# Fitting a nanobody to primosomal replication protein N

How can one binder cover a greasy patch and also accommodate the opposite charges beside it? This site on primosomal replication protein N, from unclassified Nitrosomonadales, poses that problem. Nonpolar side chains favor burial, while charged ones need water or a suitable partner.

Target sequence: MNNFSLEGEIVHLDSLRFTPAGLPVLGMRIKHQSKQSEAALSKTVNLEIEAVVIGKLTETGFKLGDKCLFHGFLEKRSLKSNQIIFHITQINK

Starting nanobody: EVQLQASGGGFVQPGGSLRLSCAASGSTSNVLMIGWFRQAPGKEREFVSAIRLDSSGKSYYADSVKGRFTISRDNSKNTVYLQMNSLRAEDTATYYCAPLYANSDGDGFSYWGQGTQVTVSS

Here is the predicted structure of the unmutated complex.
Amino acid sequence: MNNFSLEGEIVHLDSLRFTPAGLPVLGMRIKHQSKQSEAALSKTVNLEIEAVVIGKLTETGFKLGDKCLFHGFLEKRSLKSNQIIFHITQINK
Amino acid sequence: EVQLQASGGGFVQPGGSLRLSCAASGSTSNVLMIGWFRQAPGKEREFVSAIRLDSSGKSYYADSVKGRFTISRDNSKNTVYLQMNSLRAEDTATYYCAPLYANSDGDGFSYWGQGTQVTVSS
């Protein structure tokens, strides 16, 4: 199972682009901050993750500063890359 | 449903210009964008440019054509234009225009019609 959810804020939006098949692709960067418990220790977690939305979800009307609960899965940018891309498939506002 | 007809292709020398037209008939009420794609023999179809049909009129370009091609829409007509300047041999292809529907079950541009041939050669 590869099921990833992250609450965060859109801090960057790319220009809309299209695959050779004509599918719209919208890249973004999501910033997340939370407090977590690990080994009975409290820690503040900060991260930014590169994300992508493909297809009709690109027409959701995303704006910089939008705060959402994002759902999807994780994959490498390419077979040769160590960069992780969050593929968003569902959004809750 | 919209029907799109591409035209305006031709033979041109490197550095020359052409303007393609994409004439729409039928309803555009459910069409979010009109886009231009091209396909050369033996290659995959690739995105060239698109323009939104809403009040924003926002346009998009593939990196390979930025600064050379301009997409536009005539407000009085159901026609989208692609002005192609500084043409190069690599721009030789059949050019297609297609709609992107807001509500389609498919997640991309579809309903590919007849294209118009652009040939850039000395």

The target's nonpolar stretch includes L16, F18, P20, G22, L23 and P24. Nearby, G55 leads into a helix bearing K56, T58 and E59. Below, residues are the binder's unless marked as the target's, and numbering is sequential rather than an antibody scheme.

Nothing here is measured; every structure and outcome is predicted. Each round is compared with the working design, the best so far.

## Round 1

Q: Evaluate L32->I with A102->L: better binder, worse binder, or equivalent?

A: A better binder, by prediction, so both swaps are kept. In CDR1, I32 lies against target E59 just as L32 does. Position 102, in CDR3, has no lasting target contact either way. The contacts leave the gain unexplained.

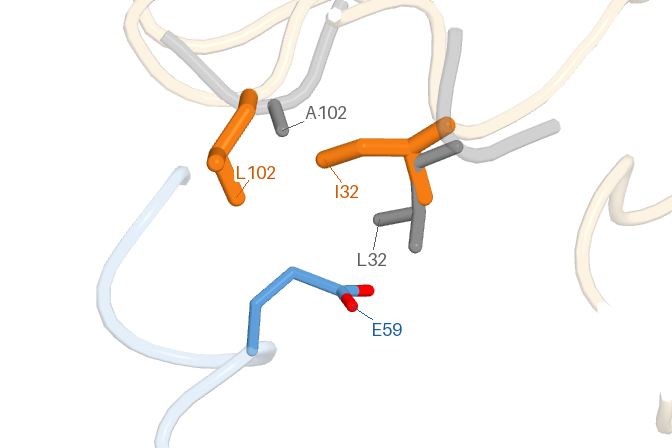
L32->I and A102->L, shown with target E59; in close-ups, old side chains are gray, new ones orange and target residues blue. In every panel, a dashed line is a polar contact in that particular model; only those that persist from model to model count as bonds in the text.

## Round 2

Q: Does the L100->R variant hold on to the target more tightly?

A: Seemingly not; its predicted grip loosens. L100, in CDR3, has no steady partner, and the arginine variant cannot be placed reliably. A new charge may be unwelcome in the loop as it stands. The leucine stays.

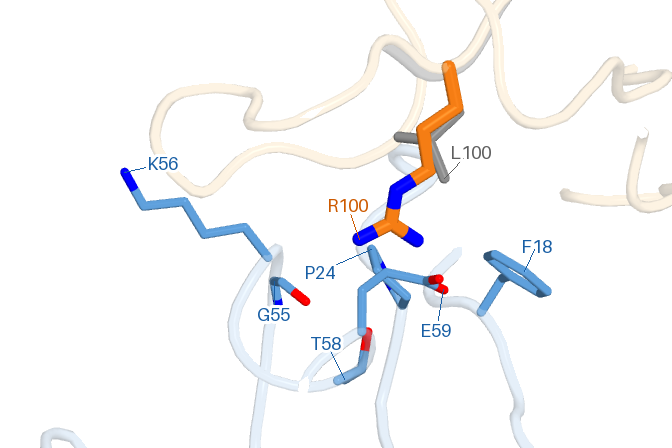
L100->R overlaid on the earlier pose, with target F18, P24, T58 and E59.

## Round 3

Q: Suppose I might order the variant with G108->N and F109->Y. Does it bind better or worse than the working design?

A: Far worse in the prediction, so both are dropped. In CDR3, G108 grazes target G22, L23 and P24, while F109 rests on target F18 and G22 and hydrogen-bonds to the latter, backbone to backbone. The variant's placement is uncertain. Either new polar group might suit this greasy patch poorly.

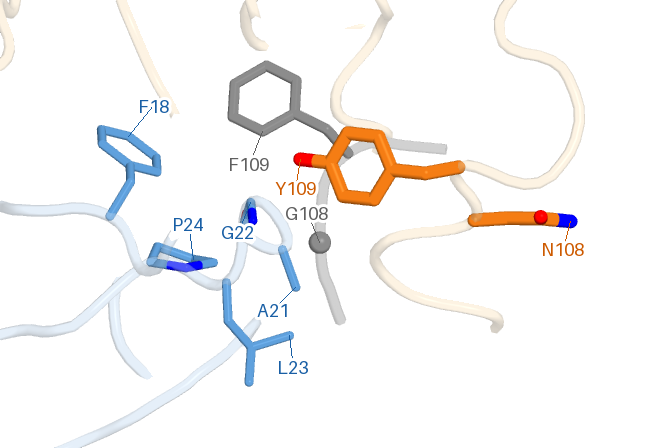
G108->N and F109->Y overlaid on the earlier pose, with target F18, G22, L23 and P24.

## Round 4

Q: Evaluate D107->G with G108->R: better, worse, or equivalent?

A: Better, as modelled, and both join the working design. D107 leans on target G55, whereas G107 only skims that area. R108 packs against target L23, and framework E44 gains contact with target P20. Arginine's long hydrocarbon stem can cover a leucine while its tip stays wet, though removing the aspartate may matter too.

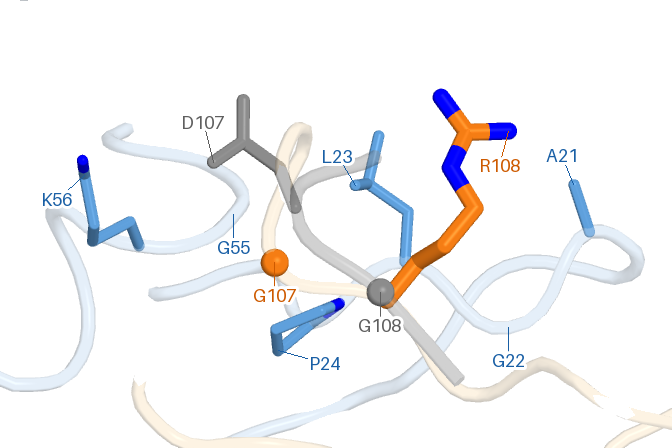
D107->G and G108->R, with target L23, P24, G55 and K56.

## Round 5

Q: Does the variant with G106->L and R108->S hold on more tightly?

A: Seemingly not; the modelled grip weakens, and neither is kept. In CDR3, G106 brushes target L23, G55 and K56, but L106 brushes only L23. S108 still meets target L23. Serine offers less surface, and leucine may restrict a bend that glycine allows.

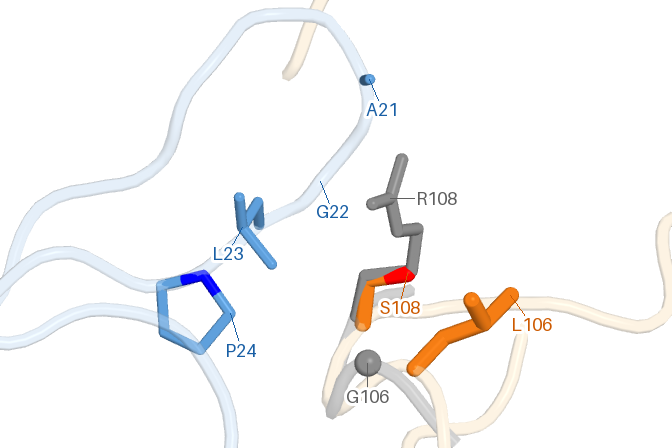
G106->L and R108->S, with target G22, L23 and P24.

## Round 6

Q: Before I order it, does the variant with M33->F and R108->L bind better or worse?

A: Worse; predicted binding drops, so both are discarded. F33, in CDR1, adds target L16 to methionine's contact with target F18, and L108 reaches target P24 as well as L23. However, I32 leaves target E59, E44 leaves target P20, and F109 leaves target F18. Local hydrophobic gains apparently disturb the wider fit.

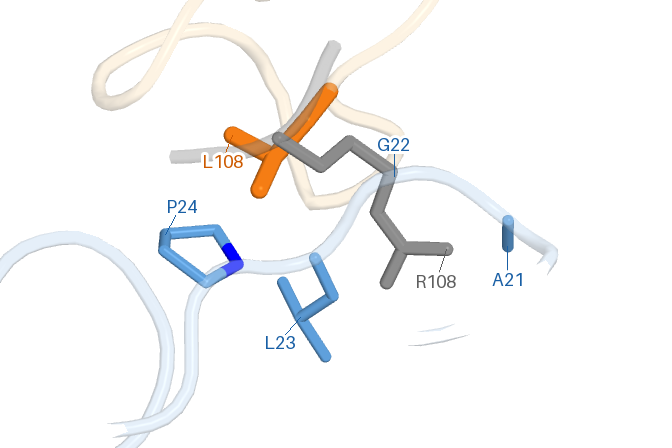
R108->L, with target G22, L23 and P24.

## Round 7

Q: Evaluate L100->R on the current working design: better, worse, or equivalent?

A: A better predicted binder, and R100 is kept. L100 by now rests on target P24. Arginine retains that contact, reaches target F18, hydrogen-bonds to target T58 and forms a salt bridge with target E59. Its stem suits the nonpolar patch and its tip suits the helix. R108 also gains target G22, while Y60 loses target F18.

The same swap loses in round 2. Only positions 107 and 108 have changed since, so its value evidently depends on the surrounding loop.

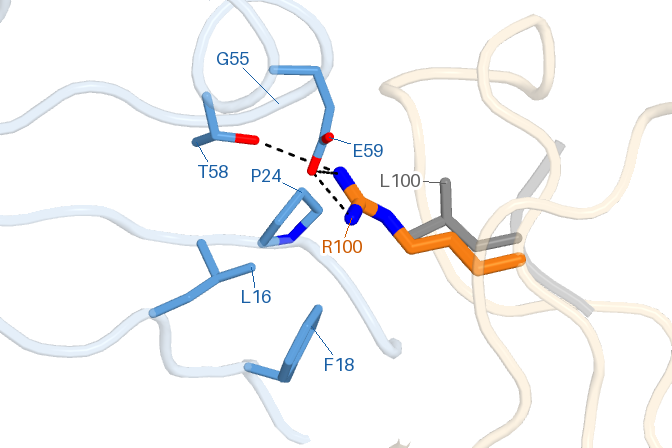
L100->R, with target F18, P24, T58 and E59.

## Round 8

Q: Does the variant with G106->D and G107->Q grip more tightly?

A: Seemingly not; its predicted grip is far weaker, and the glycines stay. G106 shares a backbone hydrogen bond with target K56, and G107 lightly touches target P24 and K56. The variant has no dependable pose. Replacing both glycines may prevent the bend behind that bond.

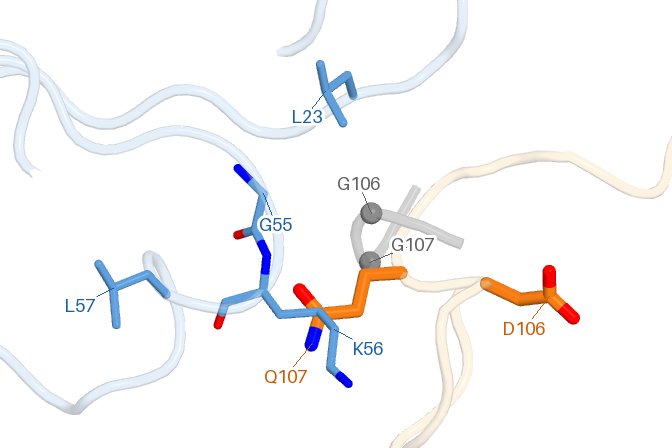
G106->D and G107->Q overlaid on the earlier pose, with target L23, G55 and K56.

## Round 9

Q: I'm considering ordering the R108->E variant. Does it bind better or worse?

A: Far worse by prediction, so R108 remains. Arginine lies against target G22 and L23, whereas the glutamate variant cannot be positioned confidently. This lone swap shows that 108 matters. A shorter side chain ending in a carboxylate probably sits badly on that nonpolar surface.

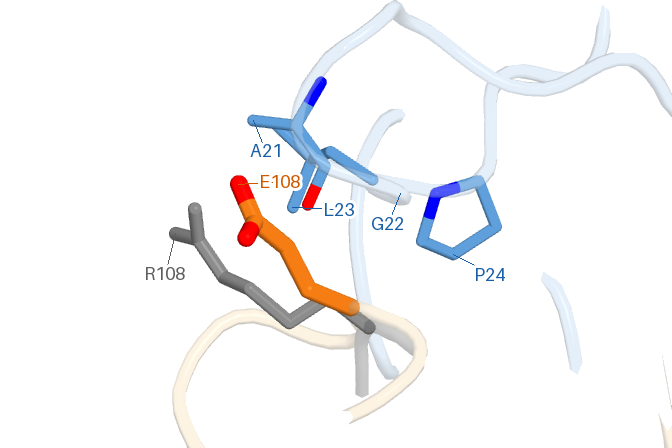
R108->E overlaid on the earlier pose, with target A21, G22, L23 and P24.

## Round 10

Q: Evaluate R52->E with G107->R: better, worse, or equivalent?

A: Worse, as computed, and neither is adopted. In CDR2, R52 forms a salt bridge with target E59, which E52 cannot do. Unlike the glycine, R107 packs along target P24, G55, K56 and E59 and bridges to E59, but it brings like charge close to K56. I32 and R100 lose their packing on target E59, and R100 its bond to target T58. The new bridge apparently fails to repay these costs.

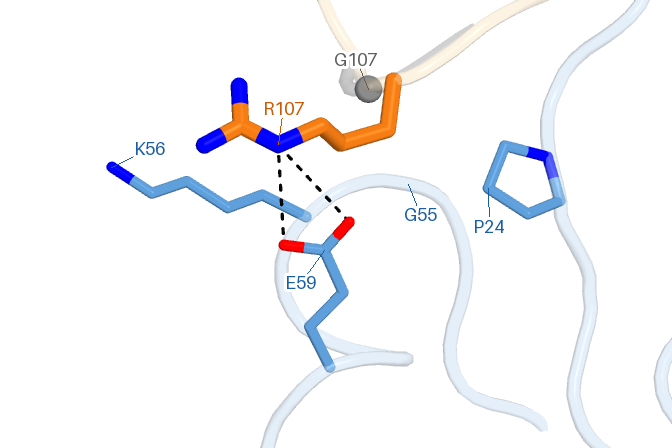
G107->R, with target P24, G55, K56 and E59.

## Round 11

Q: Does the variant with G106->S and R108->G hold on more tightly?

A: Seemingly not; its computed grip loosens, so both are set aside. S106 lacks glycine's backbone bond to target K56. G108 merely skims target G22 and L23, where arginine packs, and R100 slips off target F18. Either swap could be loosening the loop.

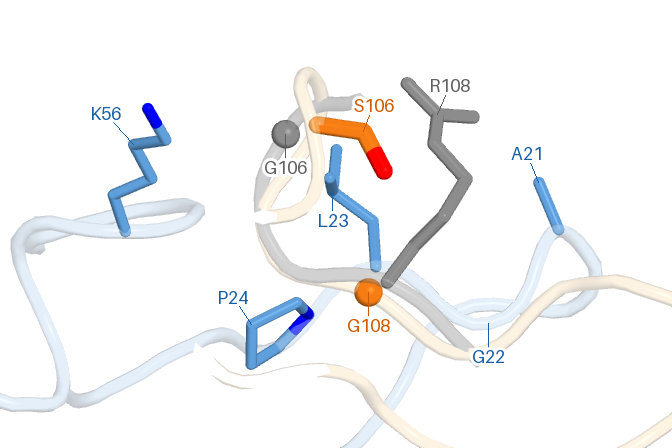
G106->S and R108->G, with target G22, L23, P24 and K56.

## Round 12

Q: If I order the variant with G106->H and R108->D, should it bind better or worse?

A: Far worse; predicted binding falls, and neither is retained. H106 loses the backbone bond to target K56, and D108 keeps target L23 but not G22. The binder shifts, parting E44 from target P20 and R100 from target F18, and breaking F109's backbone bond to target G22. An acid at 108 again looks unsuitable, though histidine may share the blame.

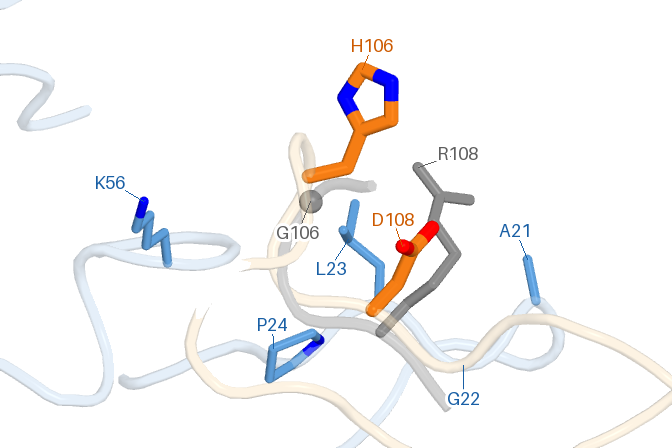
G106->H and R108->D, with target G22, L23, P24 and K56.

## Round 13

Q: Evaluate S104->T with G107->S: better, worse, or equivalent?

A: Better in the model, so both carry forward. In CDR3, T104 gives up serine's faint contact with target K56, but S107 now packs against that lysine, which glycine only grazes. L102 also settles against it, and N103 hydrogen-bonds to it. The loop seems to close around the lysine, although neither swap can be credited alone.

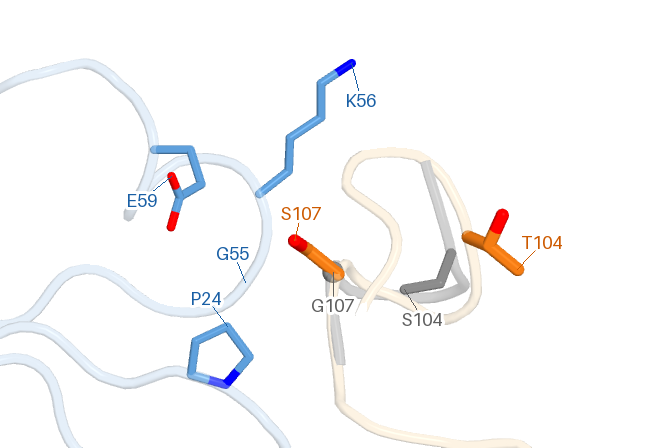
S104->T and G107->S, with target P24, G55, K56 and E59.

## Round 14

Q: Does the variant with R100->K and R108->Y grip more tightly?

A: Seemingly not; the predicted grip is far looser, and both arginines stay. R100 spans target F18, P24, T58 and E59, while R108 covers target G22 and L23. No reliable pose emerges for the variant. Lysine keeps the charge but lacks arginine's broad hydrogen-bonding tip, and tyrosine's rigid ring may fit poorly.

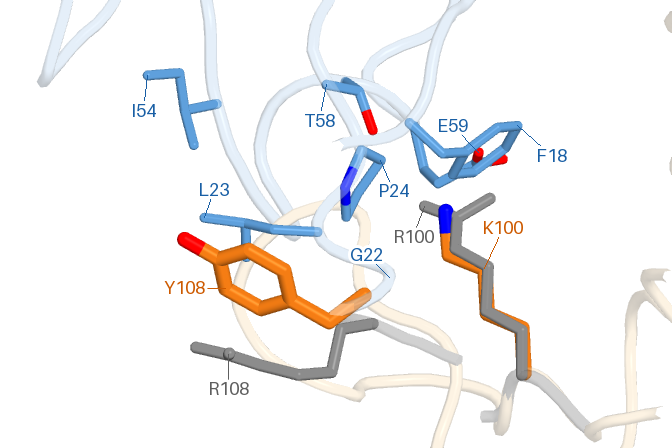
R100->K and R108->Y overlaid on the earlier pose, with target F18, L23, T58 and E59.

## Round 15

Q: I'm weighing an order for G106->V with R108->G. Does that variant bind better or worse?

A: Far worse, as predicted, so both are dropped. G106 now only brushes target L23, P24, G55 and K56, and the variant has no trustworthy placement. Branched valine may hinder the loop's bend, while G108 has no side chain to cover target G22 and L23.

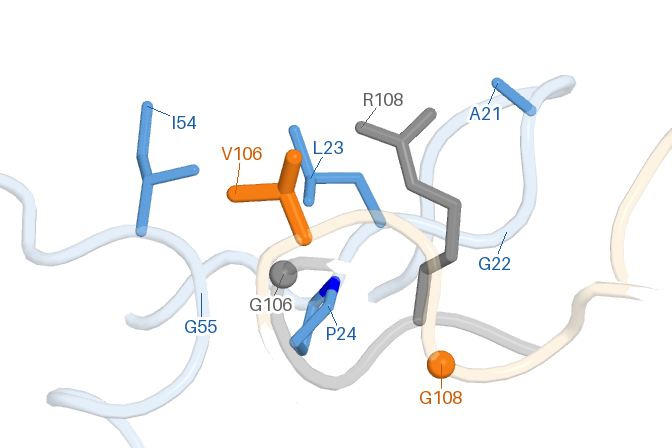
G106->V and R108->G overlaid on the earlier pose, with target G22, L23, P24 and G55.

## Round 16

Q: Evaluate R100->F: better, worse, or equivalent?

A: A far worse predicted binder, without a convincing pose, so R100 stays. A phenyl ring might suit target F18 and P24, but it cannot reproduce arginine's hydrogen bond to target T58 or salt bridge with target E59. In this loop, hydrophobic bulk alone appears insufficient.

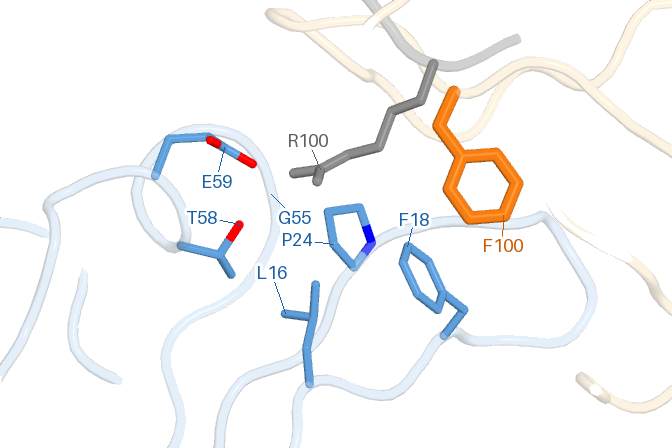
R100->F, with target F18, P24, T58 and E59.

## Round 17

Q: On the current working design, does G106->S with R108->G tighten the hold?

A: Seemingly not; the modelled hold is far weaker, and the pair is rejected. S106 brushes only target K56, and G108 has no stable contact. Framework F47 gains packing and a backbone bond with target P20, and Y60 regains target F18. Yet E44 loses target P20, and R100 loses target F18 and T58. The new framework contacts apparently cannot replace a well-seated CDR3.

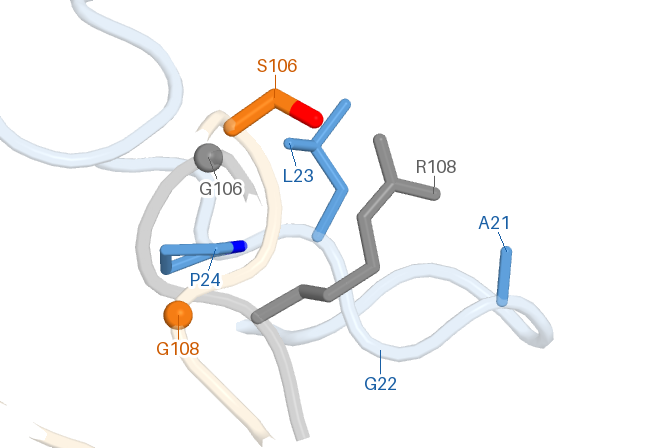
G106->S and R108->G, with target A21, G22, L23 and P24.

## Round 18

Q: I'm deciding whether to order R52->M with S107->Q. Does it bind better or worse?

A: Far worse by prediction, and neither is kept. Uncharged M52 forfeits the salt bridge with target E59. Q107 packs on target E59 instead of K56, while I32 and R100 lose their packing on E59 and R100 its bond to target T58. As in round 10, losing R52 and lengthening 107 together seem to unsettle the contacts along the helix.

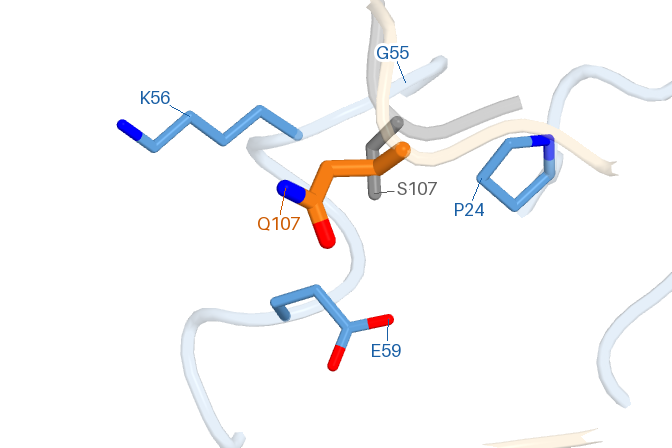
S107->Q, with target P24, G55, K56 and E59.

## What this target wants

The best design comes from round 13. It is predicted to bind far better than the start, with a confidently modelled interface, and carries L32->I, L100->R, A102->L, S104->T, D107->S and G108->R.

Final sequence: EVQLQASGGGFVQPGGSLRLSCAASGSTSNVIMIGWFRQAPGKEREFVSAIRLDSSGKSYYADSVKGRFTISRDNSKNTVYLQMNSLRAEDTATYYCAPRYLNTDGSRFSYWGQGTQVTVSS

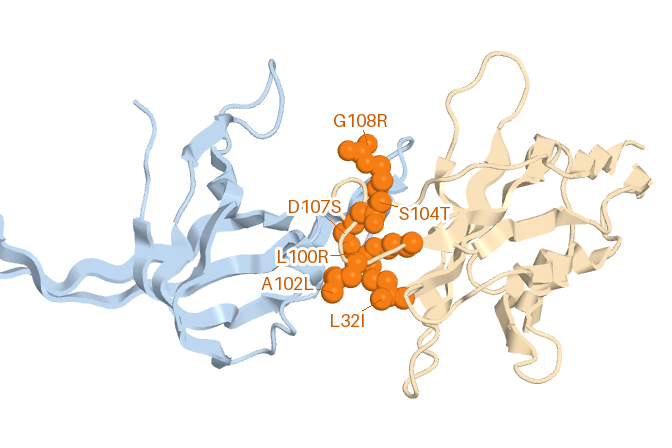
The final complex, with the target pale blue, the binder pale orange and side chains that differ from the start as orange spheres.

The predictions favor nonpolar cover for target F18, supplied by M33, F37, F47 and F109, with F109 also bonding to the backbone of target G22. Y60 on target L16 and E44 on target P20 extend that surface.

They favor arginine at 108, lying along target G22 and L23, and, in the remodelled loop, at 100, linking the nonpolar patch to target T58 and E59. R52 and I32 also engage that glutamate. Around target K56, they favor nonpolar L102, hydrogen-bonding N103 and a small residue such as serine at 107.

The clearest things to avoid are glutamate at 108 and phenylalanine at 100. Replacing G106 or R52, or putting a long side chain at 107, also loses each time, though always alongside another swap. Extra contacts are no guarantee: the predictions favor additions that leave the neighboring interactions largely intact.